Reworking a minibinder against invasion protein IalB

The starting design is a 70-residue minibinder that lays its first strand alongside a strand of invasion protein IalB, from Tritonibacter scottomollicae, and rests its first helix on the adjoining surface.

Target sequence: MNILHKTLPSLALVMALAAPAAAQDVAASDTSNDGPDMTTSVYRDWTLRCQKAETGPAPLCEITQSLQQQENKQFIARLVVGTPQETDETHLLAQLPAGVWLQAAPKLRLEGGLDIDLTYTRCQQVCAATTSLSEAELDALRASTSPATLVFRIQAEQDLEFPISLQGFDQALAATH

Starting binder sequence: KWVLGEIEAPTDKAEVKAKFERVLEAIEEYAEENGLTIVDTDSAEEALEAFLDAVDGKTDGPLRFYVKLN

Backbone model:
Amino acid sequence: MNILHKTLPSLALVMALAAPAAAQDVAASDTSNDGPDMTTSVYRDWTLRCQKAETGPAPLCEITQSLQQQENKQFIARLVVGTPQETDETHLLAQLPAGVWLQAAPKLRLEGGLDIDLTYTRCQQVCAATTSLSEAELDALRASTSPATLVFRIQAEQDLEFPISLQGFDQALAATH
Amino acid sequence: KWVLGEIEAPTDKAEVKAKFERVLEAIEEYAEENGLTIVDTDSAEEALEAFLDAVDGKTDGPLRFYVKLN
């Protein structure tokens, strides 16, 4: 089932009425109780998501990139960068497939040799690994024009490596506040 | 319930369509996380078509659209 199939039935007159009244994100956010439940934007290869907080007036924002196999759209990994409510630190979270080799910590390797090591915290349907990001690591991520490499192990001597685009990372992260 | 999607501009028509699909995927992920389903994408698709028709070169503003969830 394709979203293109849904586009055809509604081309009639509604379009003329909706276009000038197209909801502005700012206007919807300013009406707080009736604003959107979630706002999402794409910055090159990174996706911003902001949603209403359980407590406090500021939305909770994070940026994500998901990796899928090209042939079957099967999940490979998802990276999430944001600042959890319980801390002032920016964190990187990786969601990896069940069955990873837990004794080998996953990492995000930047060009130039900087490794950001993550720690596995919990596996359910996927395995989560996380770390806090230092300002130096954030600066390196923002400045990079080359892909990073996500590395995780699936067997005792078999690492998998996947490129992670940093195109749009700086802009997406800046928009989280 | 509703969600606001945004595609930052300027970008060409091929990128706009690809990014629109990525924003819809992000909305689908949000809906699944919250036990919701997408009810109507008609206004979002109409906004996309109007944007593409108006942008036969480039545009200064982002494409913004909404998607209704149950």

All structures and verdicts on binding here are predictions, untested by experiment.

In the binder's first strand, W2, L4 and E6 form backbone hydrogen bonds with target D37, M38, T40 and V42. From the helix, R22 and V23 lie against target V42, I27 against target T40, and Y30 against target M38 and R49. Binder E29 forms a salt bridge with target R78, and E33 with both target R49 and R78. Each step makes substitutions in the running best, initially this design.

Q: What does E33L, in the first helix, do?

A: It is computed to be unfavorable. Leucine cannot replace the glutamate's salt bridges to target R49 and R78, and finds no lasting contact. Binder E29 picks up target R49 as the pose shifts, apparently without making up the loss.

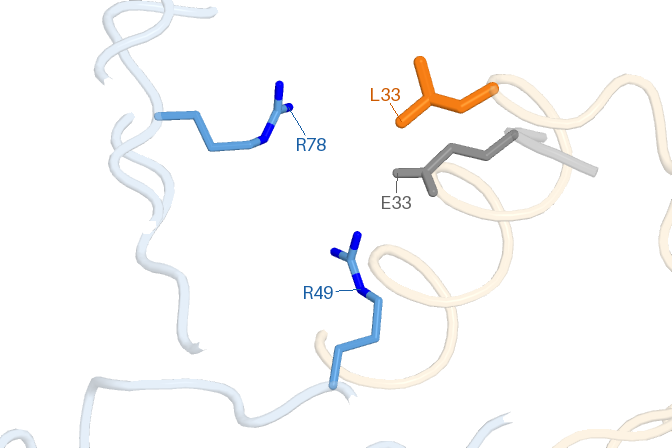
E33L near target R49 and R78, with the old side chain gray, the new one orange and target residues blue. Throughout, dashed lines are the polar contacts of just the one model drawn; a bond that most other predictions lack is treated as absent in the text.

Q: How does K19Y, earlier in that helix, fare?

A: This substitution is computed to be strongly favorable and enters the running best. Lysine only grazes target V42, whereas tyrosine rests against both V42 and R44. Its broad ring probably suits the valine and the arginine's long side chain. The binder also resettles, adding a backbone hydrogen bond from E8 to target V42 and contacts from A26 to target T40 and Y30 to target Q51.

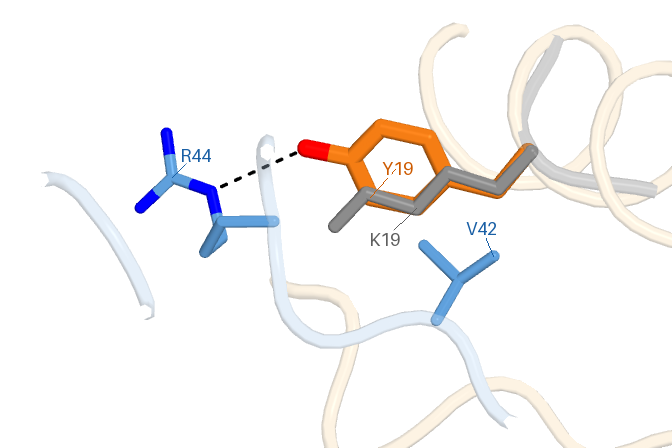
K19Y with target V42 and R44, the old binder overlaid on the new pose.

Q: What follows from V3T in the first strand and E15K in the first helix?

A: The pair is computed to be unfavorable. Threonine still meets target M38, but brings a hydroxyl to a nonpolar neighbor. Position 15 has no stable contact before or after, and binder E8 loses its backbone bond to target V42. Either substitution could be responsible.

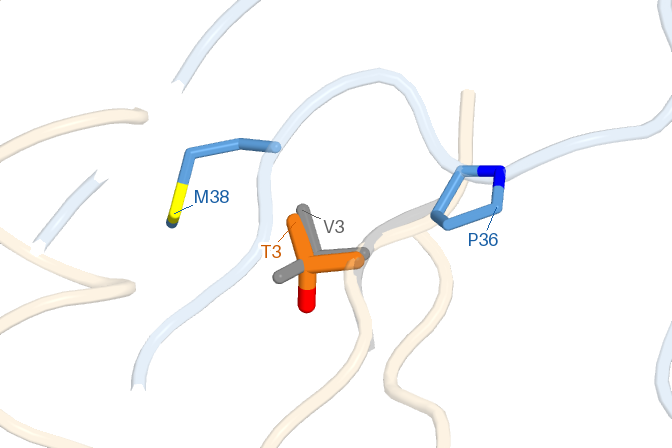
V3T with target P36 and M38, the old binder overlaid on the new pose.

Q: What if the first strand takes E6N and E8R?

A: The result is computed to be strongly unfavorable. Both positions keep their backbone bonds and their contacts with target S41 and Y43, while binder R22 stops packing against target V42. Removing two negative charges and adding a positive one may suit this arginine-bearing site poorly, but the contacts explain little.

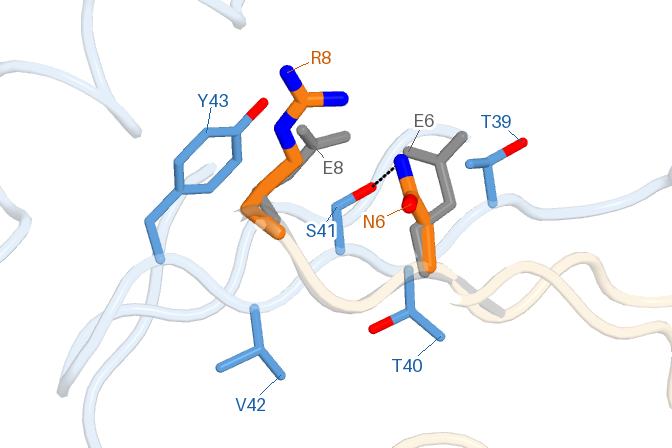
E6N and E8R along target T39 through Y43.

Q: How do E6F in the strand and I27E and E33I in the helix combine?

A: Together they are computed to be strongly unfavorable, and the binder cannot be placed reliably. The step removes side chains that hydrogen bond to target S41, cover target T40 and pair with target R49. Their separate costs are unknown.

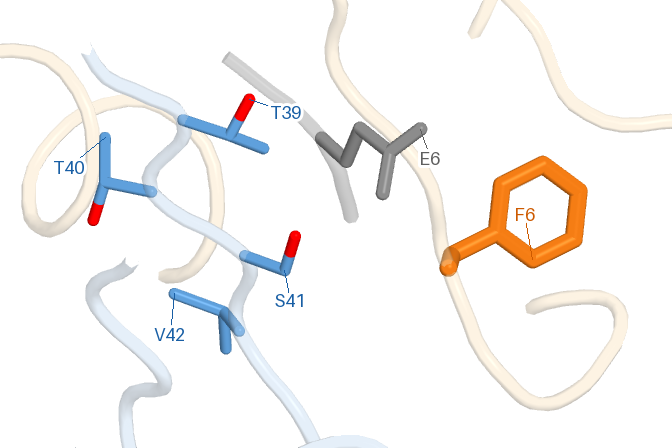
E6F near target T39 through V42, the variant overlaid on the earlier pose.

Q: What about Y19D and E33K, both in the first helix?

A: This step is computed to be unfavorable. Aspartate retains the contact with target V42 but loses R44. Lysine gives up the salt bridge to target R49, whose charge it now shares, and binder Y30 leaves that arginine too. A new bridge from binder E29 to it does not appear to compensate.

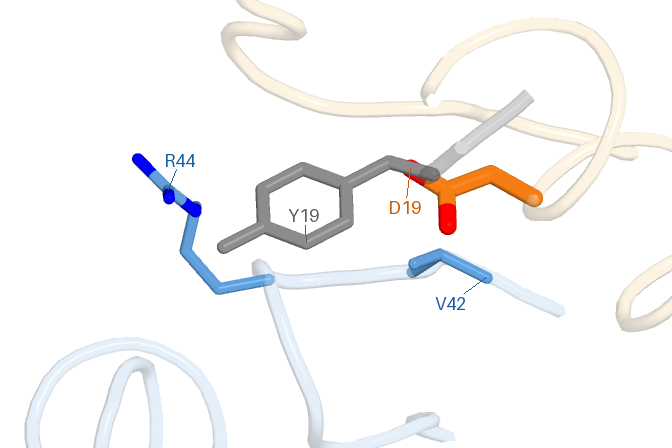
Y19D beside target V42 and R44.

Q: What comes of G5V in the strand with Y19Q and V23I in the helix?

A: The trio is computed to be strongly unfavorable, with no trustworthy pose. Beforehand, G5 skims target T40, Y19 covers target V42 and R44, and V23 meets the same valine. Crowding and loss of the ring are both plausible causes.

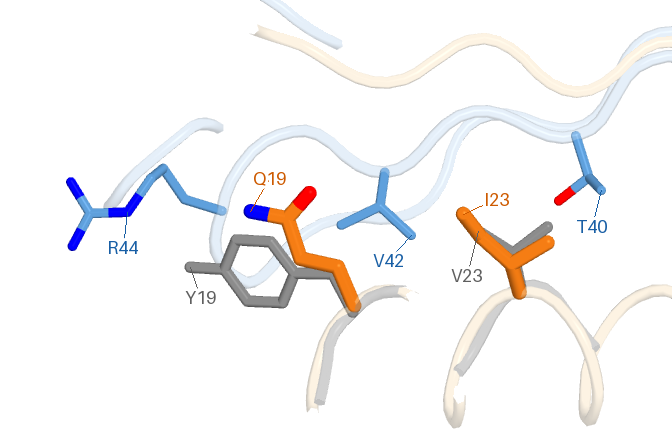
Y19Q and V23I near target T40, V42 and R44, the variant overlaid on the earlier pose.

Q: What does K1R do at the binder's N-terminus?

A: It is computed to be strongly unfavorable. Arginine keeps lysine's contact with target D37 and adds a salt bridge, but binder W2 loses one hydrogen bond to that aspartate. The trade may matter, though it hardly explains so large an effect.

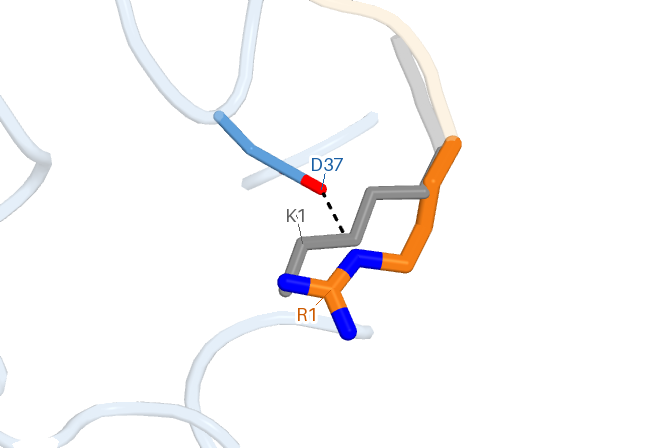
K1R with target D37, the old binder overlaid on the new pose.

Q: How does the design respond to E6V in the strand and R22Y in the helix?

A: The change is computed to be strongly unfavorable. Valine preserves the strand pairing but loses the hydrogen bond to target S41. R22 touches target V42 and D45 and hydrogen bonds to target T47 and the R44 backbone, whereas tyrosine merely leans on T47. The lost polar bonds probably contribute.

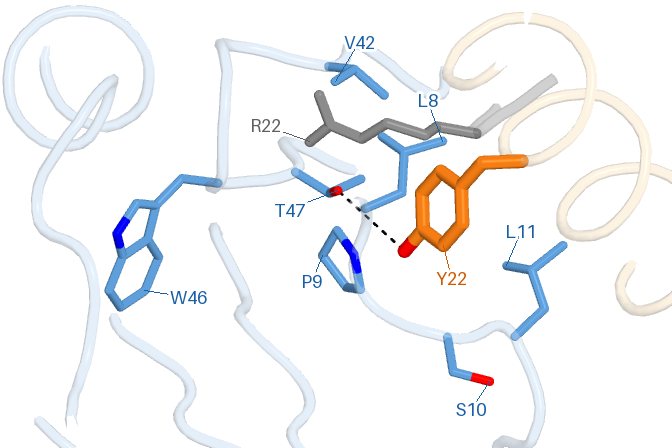
R22Y with target residues including V42, W46 and T47.

Q: What is the effect of E6S in the strand with T59I in a loop?

A: These substitutions are computed to be favorable, and both join K19Y in the running best. Serine gives up glutamate's packing against target S41 but keeps the hydrogen bond to it, along with the backbone pairing. A short polar side chain seems sufficient. Position 59 has no lasting target contact in either form, yet its contribution cannot be excluded.

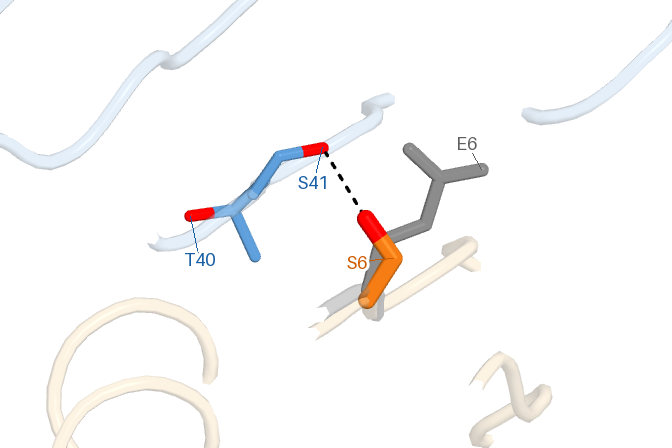
E6S with target T40 and S41, the old binder overlaid on the new pose.

Q: What happens when K1R accompanies V23A in the helix?

A: The pair is computed to be roughly neutral, so the running best stands. Position 1 now only brushes target D37, and the smaller alanine scarcely reaches target T40 and V42. Binder I7 gains contact with target V42, perhaps offsetting the hydrogen bonds lost from W2 to target D37 and R22 to target T47.

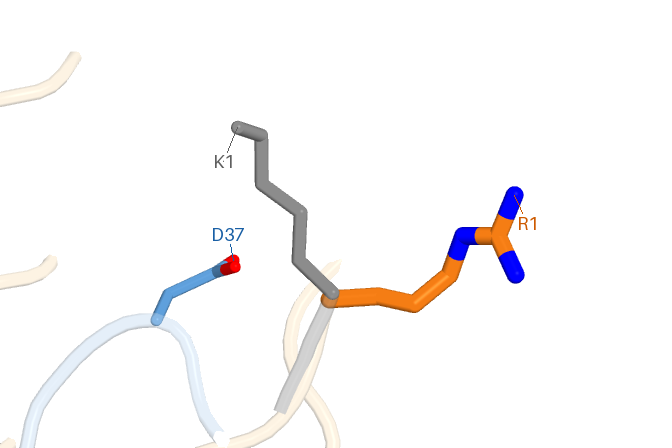
K1R beside target D37, the old binder superimposed on the new pose.

Q: And K1R and V23A together with V3A in the strand?

A: This combination is computed to be favorable, and all three are carried forward. R1 forms a salt bridge with target D37, A3 still meets target M38, and A23 again makes only glancing contact. Binder I7 gains target V42, I27 gains target M38, and S6 trades its hydrogen bond to target S41 for packing. Only V3A distinguishes this from the previous step, so it makes the difference in this background, possibly by letting strand and helix settle around the methionine.

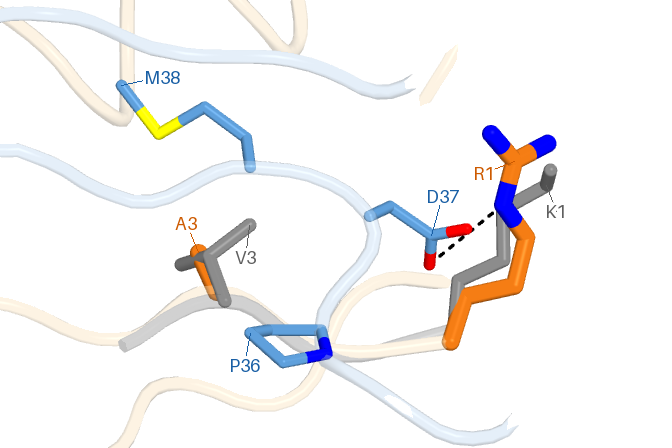
V3A and K1R with target P36, D37 and M38, the old binder overlaid on the new pose.

Q: Where do E8D in the strand and E28L and Y30H in the helix lead?

A: They are computed to be strongly unfavorable. D8 keeps the glutamate's contacts, and position 28 stays off the target. Histidine adds a hydrogen bond to target Q51 but lacks tyrosine's reach to target D37. Binder R1 loses its salt bridge and R22 its bond to target T47, losses that may outweigh new polar contacts elsewhere.

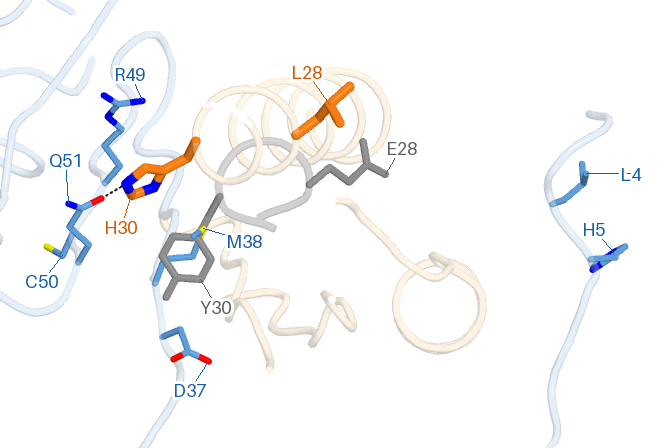
Y30H and E28L with target residues including D37, M38, R49 and Q51.

Q: What of A3S in the strand, D42E in the second helix and D60S in a loop?

A: The set is computed to be strongly unfavorable. Binder positions 42 and 60 have no stable target contact, and W2 loses a hydrogen bond to target D37. Serine still touches target M38. As with threonine, a hydroxyl may be unwelcome there, though neither is tested alone.

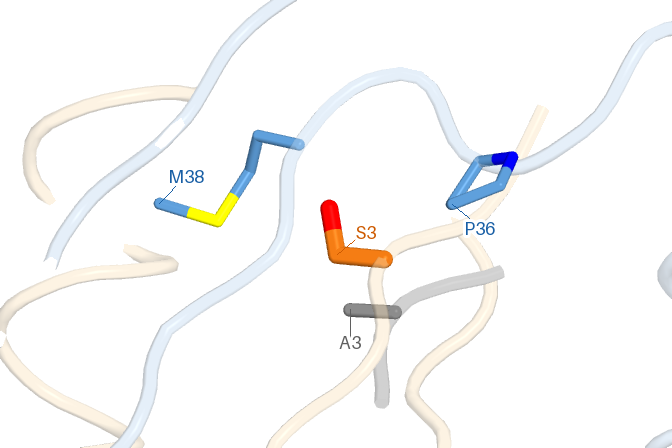
A3S beside target P36 and M38.

Q: How do I27L in the first helix and K68R in the second strand fare?

A: They are computed to be unfavorable. Leucine touches target M38 and T40 as isoleucine does, and position 68 stays clear of the target. Yet binder W2 loses a bond to target D37, and R22 loses its bond to target T47 and its packing with D45. Altered branching might disturb the fit, but the cause is unclear.

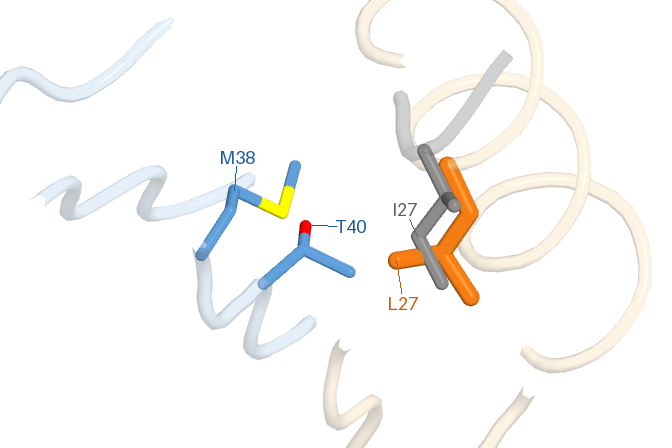
I27L beside target M38 and T40.

Q: What results from Y30D in the helix and P62R in a loop?

A: The outcome is computed to be strongly unfavorable. Aspartate gains a salt bridge to target R49 but gives up target D37 and Q51, while position 62 loses a faint touch on target A21. Binder R22 and A26 also shed contacts. A charge pair seems a poor replacement for tyrosine's broad coverage.

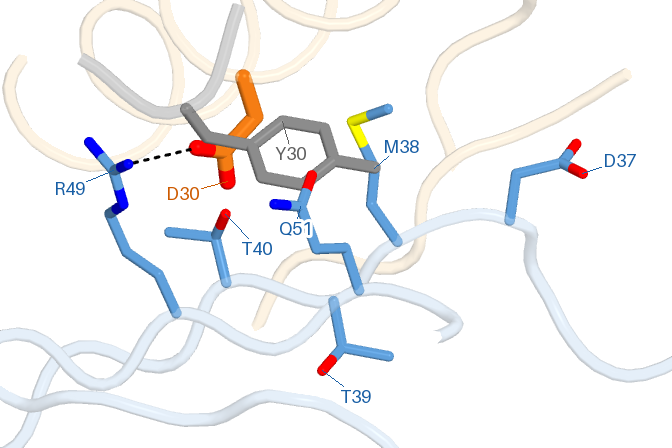
Y30D with target residues including D37, M38, R49 and Q51.

Q: What do Y19T in the first helix, V39I in a loop and D42R in the second helix do?

A: This step is computed to be unfavorable. Threonine keeps target V42 but loses tyrosine's packing and hydrogen bond with target R44. The other two positions make no lasting target contact, so the missing ring is the likeliest explanation.

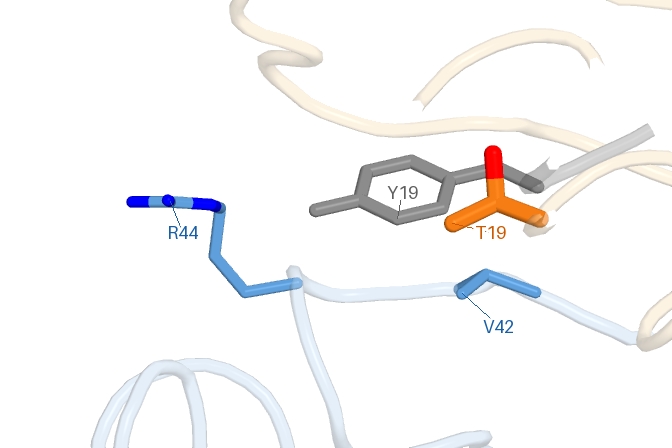
Y19T beside target V42 and R44.

Q: What does A9G do in the loop after the first strand?

A: It is computed to be about neutral and is not kept. Alanine and glycine both only graze target R44, so the methyl group probably contributes little.

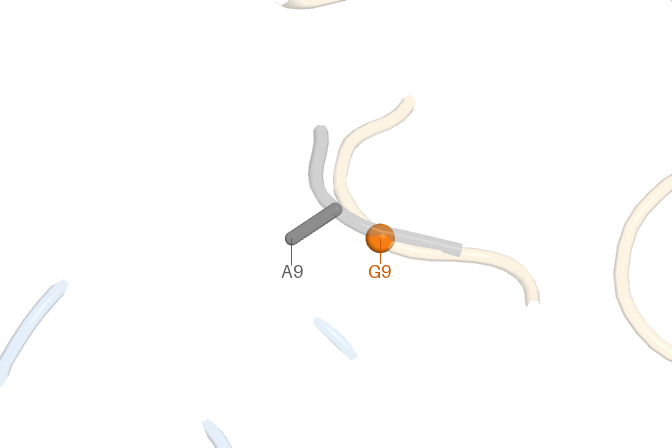
A9G, with no target residue near enough to be drawn.

The overall best design carries K1R, V3A, E6S, K19Y, V23A and T59I. Together these are computed to be strongly favorable relative to the start, and the interface is predicted with confidence.

Final binder sequence: RWALGSIEAPTDKAEVKAYFERALEAIEEYAEENGLTIVDTDSAEEALEAFLDAVDGKIDGPLRFYVKLN

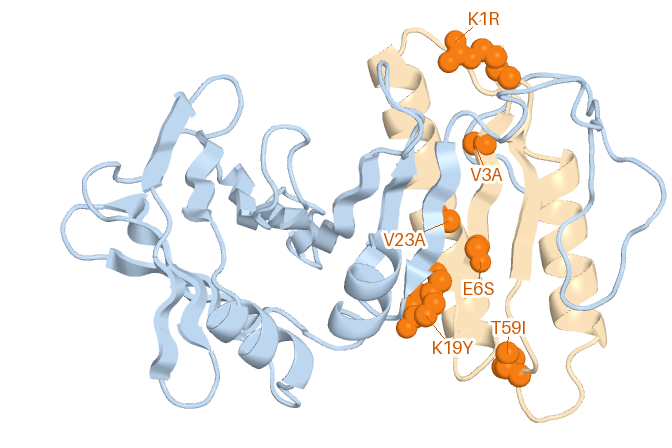
The final complex, with the target pale blue, the binder pale orange and side chains that differ from the start as orange spheres.

The predictions favor a binder whose positions 2, 4, 6 and 8 pair through the backbone with the target from D37 to V42. Along that strand they prefer a small nonpolar residue at 3, beside target M38, and accept a short polar one at 6. On the helix they favor tyrosine at 19 over target V42 and R44, arginine at 22 reaching target T47 and the nearby loop backbone, isoleucine at 27 against target M38 and T40, tyrosine at 30 spanning target D37, M38, R49 and Q51, and glutamate at 33 opposite target R49. Binder E29, never varied, pairs with target R78.

The evidence is most direct at binder positions 3, 19 and 33, since the other preferences rest on combined substitutions. The predictions argue against shrinking either tyrosine, removing the charge at 22 or 33, or placing a hydroxyl at 3 or a hydrophobic residue at 6. An added salt bridge does not by itself ensure better predicted binding, and is best judged alongside the contacts lost elsewhere.